How can a binder cover exposed aromatic and aliphatic side chains while also satisfying the carboxylates and backbone groups beside them? That is the problem posed by this site on a bacterial DUF952 domain-containing protein, since any polar group that gives up water needs a new partner. The binder is a nanobody (VHH) of 123 residues. All structures and binding effects here are computed, and would have to be checked by experiment.

Target sequence: MNDVFKILTKEEWSDASKLGYVKTNIDENDGFIHFSTSKQLAKTLHLYFDNIDEVVLLQINEEKIHANLVYEESDSNNRTGKFPHLYGKLSTEDILNTWNIKRNAFELPLEVLSEAEINSN

Starting binder sequence: DVQLVESGGGLVQPGGSLRLSCAASGFLSSIFSMGWFRQAPGKEREFIGGINLAGDYPYYAVSVKGRFTISRDNSKNTLYLQMNSLRPEDTAVYYCAAKNRTSKGSPRSYDYWGQGTLVTVSS

Here is the predicted structure of the unmutated complex.
């Protein structure tokens, strides 16, 4: 339950607080909001946030977005499995928890992250 | 099954406007979202934009953002594409498409397609 997460830069989160909803370039370009499950988070961080030392992790209230939430395959060749996608606005009121996360001293090999993601279905 | 029929295509001058309609019929309770695609001669089919089932979240490809508007009349099961400020590069066959709630594909994998309607933008 509530295994739906969004990763934002600090700037994106600051903007979301002002707007009242989450807006990112990738979501706007694709026409839906990208999420990750807990088992998908590590690879998401590795692939798209590797050059950023601090991010904001959002946990989403799945019940509030359920009507427009689907699990679809990624268009990316470097991801496998089905990912939560929201065809609707993500209001800041739909967010259960937030965490500021700093990069730690350990990085897992991409092969380990890829294997873990495949097995998480 | 679901049937989609586009209408409203035709010849229009650059800078002009045109409104396309897509009438949906059949087993509509299975539909999750609807969208528009186009295919110009010699080019791959291009996603233009879509809209969620409730009709309150339209989204657009960058190439048409600000010029095209997608809306849906749920009482008539009809999807609309309002095209403004048309350019010669908008010349294409325009397709209506619908995505099933149980679709197993990627975000751009649509399950049902109309036959298309030709839009020609030429002086």
């Amino acid at each position: 339950m509530n295994d739906v997460f969004k990763i934002l830069t600090k700037e994106e989160w600051s903007d979301a607080s002002k707007l009242g909803y989450v807006k990112t370039n990738i979501d706007e370009n694709d026409g839906f909001i990208h999420f990750s499950t807990s088992k998908q988070l590590a690879k998401t961080l590795h692939l798209y946030f590797d050059n950023i030392d601090e991010v904001v992790l959002l946990q989403i209230n799945e019940e509030k977005i359920h009507a427009n939430l689907v699990y679809e395959e990624s268009d990316s060749n470097n991801r496998t499995g089905k990912f939560p996608h929201l065809y609707g606005k993500l209001s800041t009121e739909d967010i259960l928890n937030t965490w500021n996360i700093k990069r730690n001293a350990f990085e897992l090999p991409l092969e380990v992250l890829s294997e873990a993601e495949i097995n998480s279905n | 099954d679901v049937q989609l029929v586009e209408s409203g295509g035709g010849l229009v001058q650059p800078g002009g406007s045109l409104r396309l309609s897509c009438a949906a019929s059949g087993f509509l309770s299975s539909i999750f979202s609807m969208g528009w695609f186009r295919q110009a001669p010699g080019k791959e089919r291009e996603f233009i934009g879509g809209i969620n089932l409730a009709g309150d979240y339209p989204y657009y490809a960058v190439s048409v953002k600000g010029r095209f508007t997608i809306s849906r009349d749920n009482s008539k099961n009809t999807l609309y594409l309002q095209m403004n400020s048309l350019r010669p590069e908008d010349t294409a066959v325009y397709y209506c498409a619908a995505k099933n709630r149980t679709s197993k594909g990627s975000p751009r994998s649509y399950d049902y397609w109309g036959q298309g309607t030709l839009v020609t933008v030429s002086s």

Numbering is sequential along each chain and follows no antibody scheme. Every mutation is in the binder, and each variant is made from, and compared with, the best design so far.

What happens to affinity for the target when Y57F is introduced into the binder?

Prediction: Affinity holds about steady. In CDR2, Y57 rests against target Y87, G88 and K89, and phenylalanine keeps the same neighbours. The hydroxyl therefore seems to add little to what the ring provides. With no clear gain, tyrosine stays.

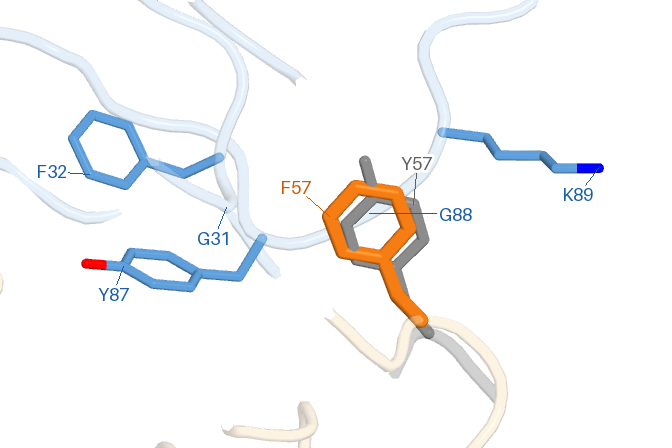
Y57F is shown with the old side chain in gray, the new one in orange, and target residues including Y87, G88 and K89 in blue. Throughout, dashed lines are the polar contacts of just the one model drawn; the text goes by what most predictions agree on, which may be fewer bonds.

If the best design so far acquires Y59N, which direction does binding move?

Prediction: Downward, most likely. Y59, also in CDR2, lies against target G31 and Y87. The asparagine variant cannot be placed reliably, so its contacts are unknown, but a short polar amide is probably a poor substitute for a broad ring. Y59 is kept.

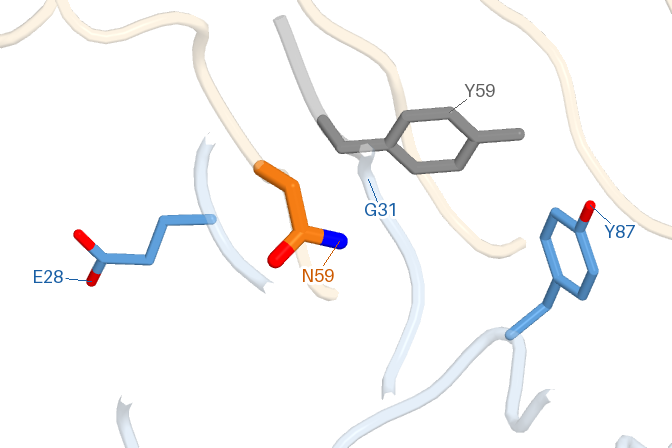
Y59N is shown near target E28, G31 and Y87.

Can P107L be regarded as beneficial for engagement of the target?

Prediction: No, it is strongly detrimental. P107 in CDR3 nestles among target F32, E72, D75 and H85, whereas the leucine variant has no dependable binding geometry. Proline is compact and restrains the backbone, and either property may matter here. It remains in place.

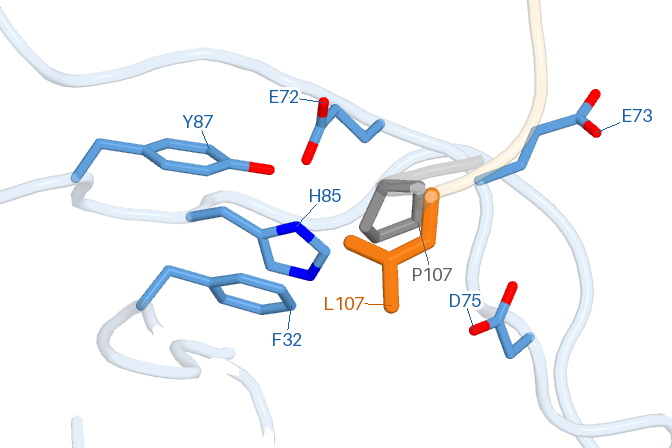
P107L appears among target residues including F32, E72, D75 and H85.

How does affinity respond when S106G is introduced?

Prediction: Affinity rises. S106 in CDR3 forms a hydrogen bond with target D75, while glycine only grazes target E72, E73 and D75. Binder N52 also loses its hydrogen bond to the backbone of target Y87. These contacts do not explain the gain, though glycine may let the loop bend more comfortably just before the proline. S106G is carried forward.

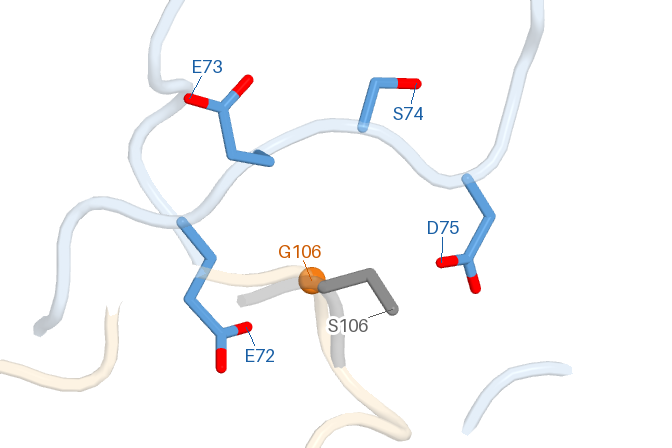
S106G is shown beside target E72, E73, S74 and D75.

Suppose the best design so far acquires P107Y: which way does binding move?

Prediction: Sharply downward, most likely. Proline's fit against target F32, E72, D75 and H85 gives way to a complex too uncertain to interpret. An aromatic ring might seem a natural partner for target F32 and H85, but like leucine it adds bulk and removes the backbone restraint. P107 stays.

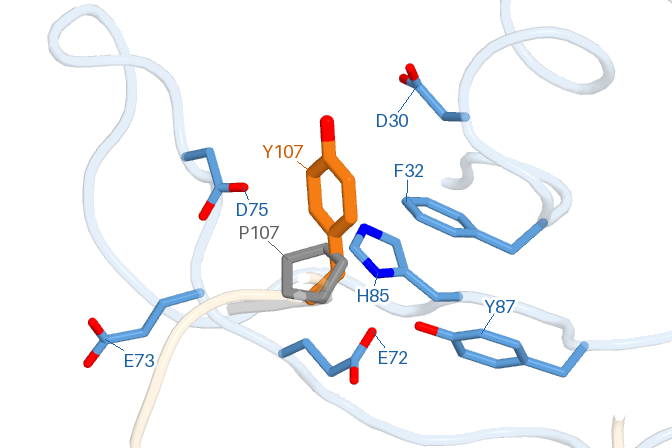
P107Y is drawn with target residues including F32, D75, H85 and Y87.

Does F32Y in the binder benefit engagement of the target?

Prediction: No, it is detrimental. Binder F32 in CDR1 touches target N68, V70 and Y87. Tyrosine keeps only V70 of these and adds a hydrogen bond to target E72. Elsewhere, binder N52 regains its bond to the target Y87 backbone, but binder G105 loses a backbone-to-backbone bond with target E73. The new bonds apparently fail to repay what is lost, and phenylalanine is retained.

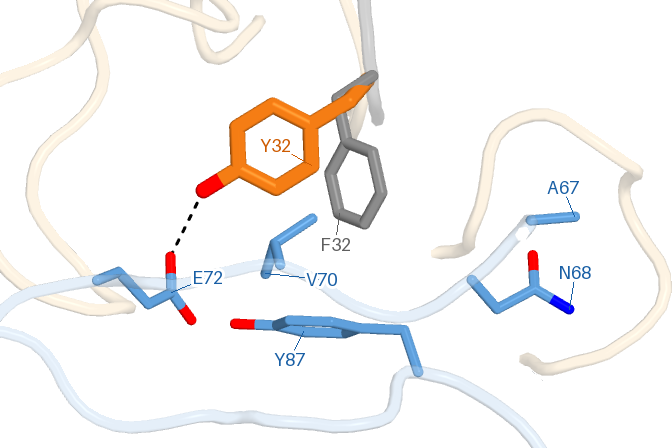
Binder mutation F32Y is shown with target A67, N68, V70, E72 and Y87.

What happens to affinity when the binder takes on K99H?

Prediction: Affinity falls. K99 in CDR3 forms a salt bridge with target E72, which histidine replaces with a hydrogen bond. Binder N52 also trades a bond to target N68 for one to the target Y87 backbone. Histidine is shorter and mostly uncharged at neutral pH, so it probably complements the carboxylate less well. K99 is kept.

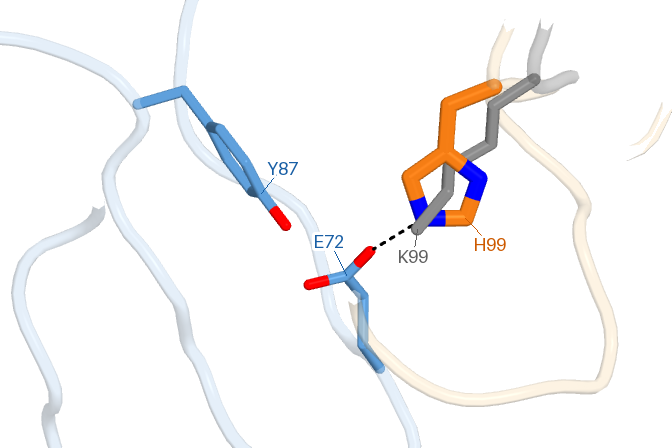
K99H appears next to target E72 and Y87.

If K99V enters the best design so far, where does binding go?

Prediction: Steeply downward, most likely. Valine cannot reproduce lysine's salt bridge with target E72, and no trustworthy arrangement emerges for this variant. The order of lysine, histidine and valine suggests that this carboxylate is best served by a positive charge and poorly served by a short hydrocarbon. Lysine again stays.

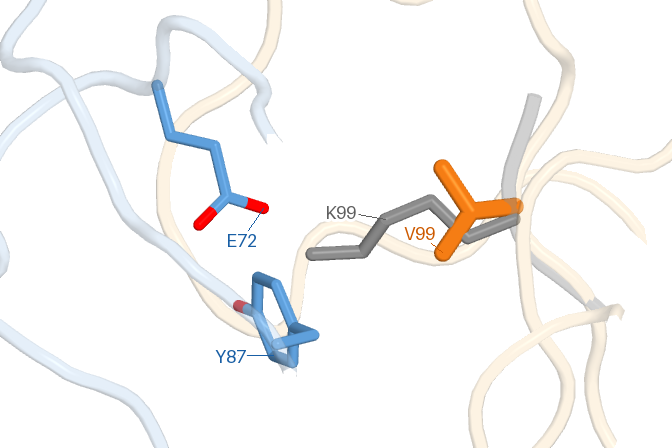
The K99V variant is laid onto the earlier design's pose, beside target E72 and Y87.

Can Y57L be considered helpful for engaging the target?

Prediction: No, it is highly detrimental. In the best design so far, Y57 lies against target Y87 and G88; with leucine, the binder's placement becomes uncertain. Since phenylalanine is tolerated in the starting design, this position seems to need a flat aromatic face, beyond simple hydrophobicity. Y57 remains.

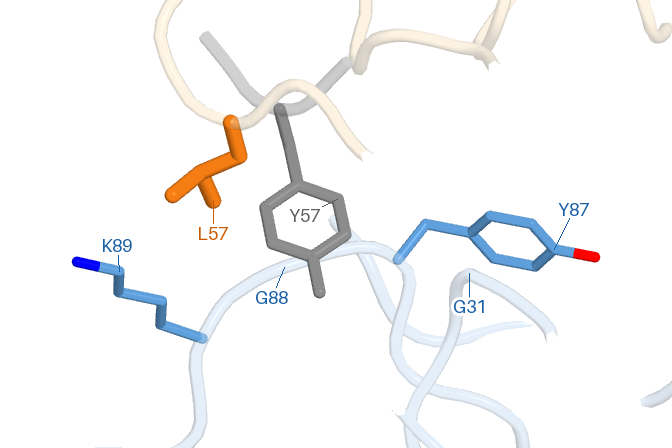
Y57L is shown with target G31, Y87, G88 and K89.

What does introducing P107I do to affinity?

Prediction: Affinity falls a long way. Proline sits against target F32, E72, D75 and H85, but the isoleucine variant yields no reliable contacts to compare. Leucine, tyrosine and isoleucine differ in shape yet fare similarly, which points to a need for proline's own small, rigid ring. The mutation is dropped.

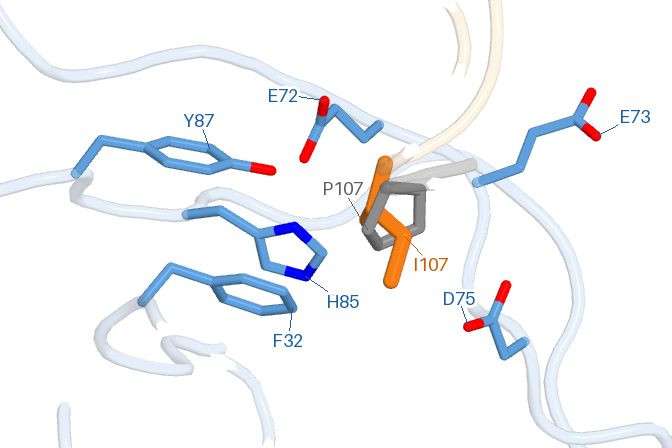
P107I is drawn amid target residues including F32, E72, D75 and H85.

Should the best design so far acquire L53A, which direction does binding take?

Prediction: Upward, most likely. Neither leucine nor alanine at this CDR2 position makes lasting contact with the target. The adjacent binder residue N52, however, recovers its hydrogen bond to the backbone of target Y87. A smaller side chain may help the loop settle, although that bond also appears in less favorable variants and may not be the whole explanation. L53A is carried forward with S106G.

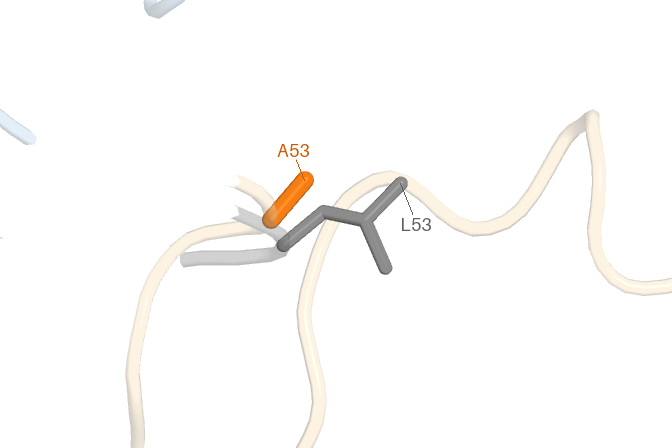
L53A is shown with no target residue close enough to be drawn.

Is G105R beneficial for engagement of the target?

Prediction: No, it is detrimental. G105 in CDR3 pairs backbone to backbone with target E73, whereas arginine merely brushes target E72 and E73. Binder K104 takes over the backbone bond and leans on target K82, while binder N52 loses its bond to target Y87. The loop seems to rearrange, and the added charge finds no salt bridge despite the acids nearby. G105 is kept.

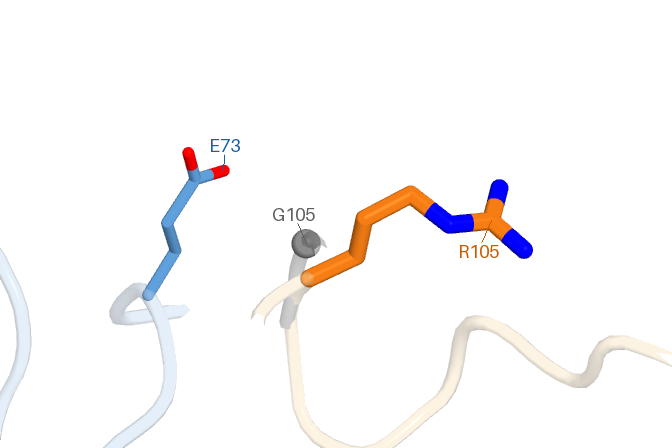
G105R appears beside target E73.

What happens to affinity when S33L is introduced?

Prediction: Affinity rises. S33 in CDR1 has no persistent contact with the target, while leucine reaches target Y87. Binder F32, Y57 and Y59 already touch that residue, so leucine plausibly extends the nonpolar cover around its ring. The best design so far now carries S33L+L53A+S106G.

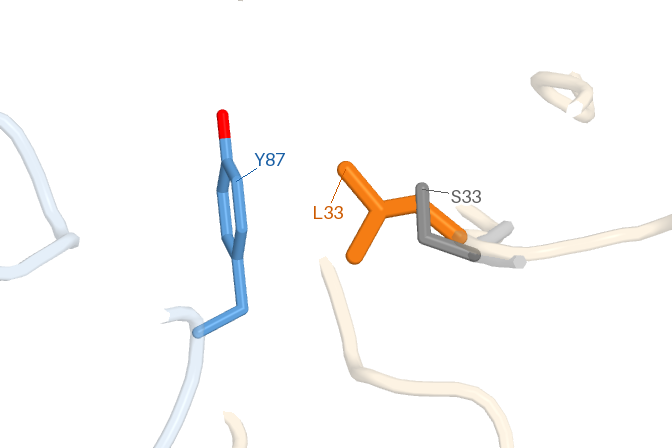
S33L is shown with target Y87.

If the binder now acquires F32W, which way does binding move?

Prediction: Far downward, most likely. Tryptophan touches target N68, V70 and Y87, just as phenylalanine does. Yet hydrogen bonds vanish elsewhere, between binder N52 and the target Y87 backbone and between the backbones of binder G105 and target E73. The larger ring may shift the binder enough to disturb the other loops. Binder F32 stays.

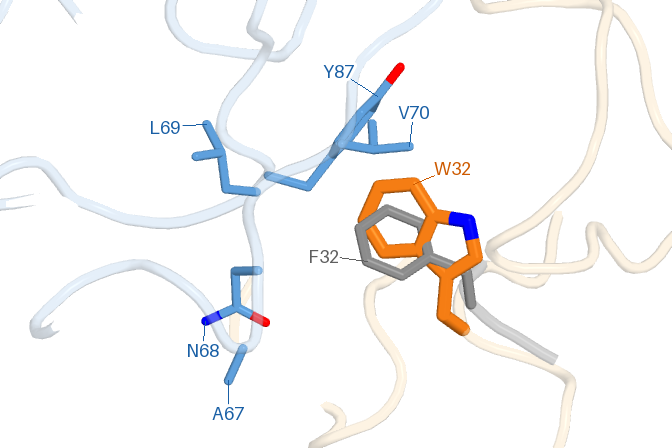
Binder mutation F32W is drawn with target A67, N68, L69, V70 and Y87.

Can R101I be regarded as an aid to engaging the target?

Prediction: No, it is detrimental. R101 in CDR3 hydrogen bonds to the backbone of target A67 and L69, while isoleucine makes only glancing contact with target V70. Exposed backbone carbonyls suit a long hydrogen bond donor, and the loss of that pairing probably accounts for the decline. R101 is retained.

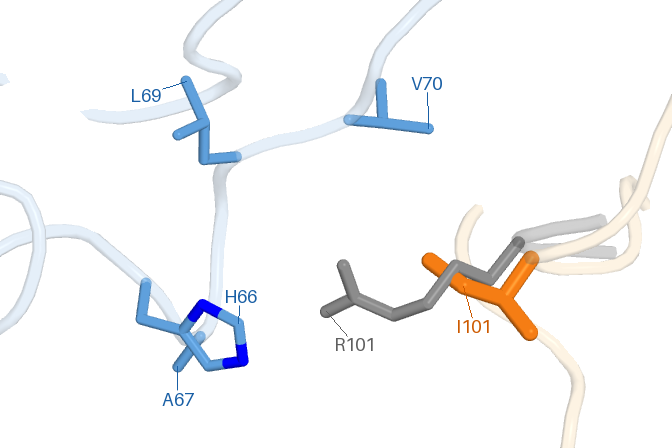
R101I appears near target H66, A67, L69 and V70.

What happens to affinity when F32Y is introduced into the binder carrying S33L+L53A+S106G?

Prediction: Affinity falls in this setting too. Of phenylalanine's target partners, tyrosine keeps V70 and Y87 but loses N68, and it again bonds to target E72. Binder K99 loses its salt bridge to that glutamate, binder P107 no longer rests on it, and binder G105 loses its backbone bond with target E73. The hydroxyl may be competing for a residue that CDR3 already engages well. Phenylalanine is kept.

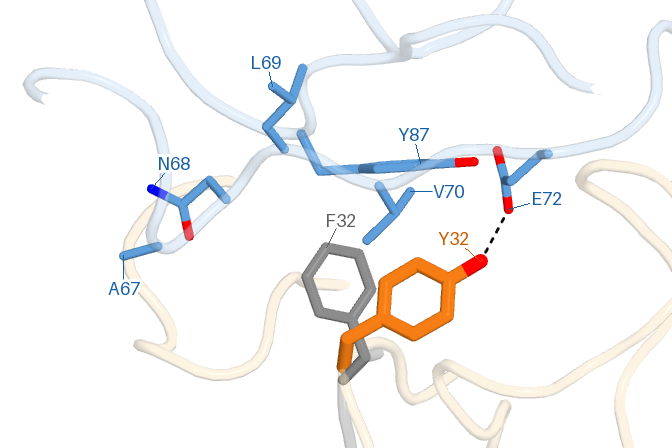
Binder mutation F32Y is shown among target residues including N68, V70, E72 and Y87.

The best design overall is S33L+L53A+S106G. It is predicted to bind far better than the starting design, and its interface is modelled with confidence.

Final binder sequence: DVQLVESGGGLVQPGGSLRLSCAASGFLSSIFLMGWFRQAPGKEREFIGGINAAGDYPYYAVSVKGRFTISRDNSKNTLYLQMNSLRPEDTAVYYCAAKNRTSKGGPRSYDYWGQGTLVTVSS

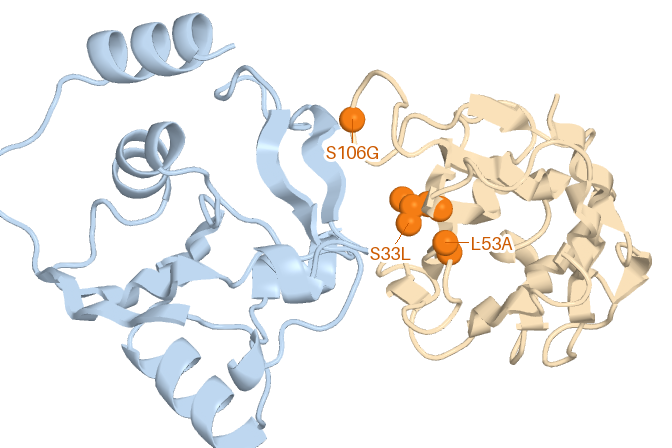
The whole final complex is shown with the target in pale blue, the binder in pale orange, and the side chains that differ from the start as orange spheres.

The predictions favor a binder that gathers nonpolar side chains around target Y87. On the binder, that means phenylalanine at 32, leucine at 33, an aromatic ring at 57 and tyrosine at 59. Nearby, binder position 107 calls for proline, which fits against target F32, E72 and D75.

Around this core, they favor well-placed polar partners: binder K99 for the charge of target E72, binder R101 for the backbone of target A67 and L69, and binder G105 for backbone pairing with target E73. Binder N52 bonds to target N68 and Y87, and binder K65 and R108 reach the backbone of target E28 and D30 respectively, though no variant tests these positions. Small residues are preferred at binder 53 and 106, where the benefit seems indirect.

The changes to avoid are those that enlarge binder F32 or give it a hydroxyl, remove the ring at 57 or 59, replace P107, put arginine at 105, or take the long basic side chain from 99 or 101. A new contact appears worthwhile on this target mainly when the surrounding packing and bonds survive it.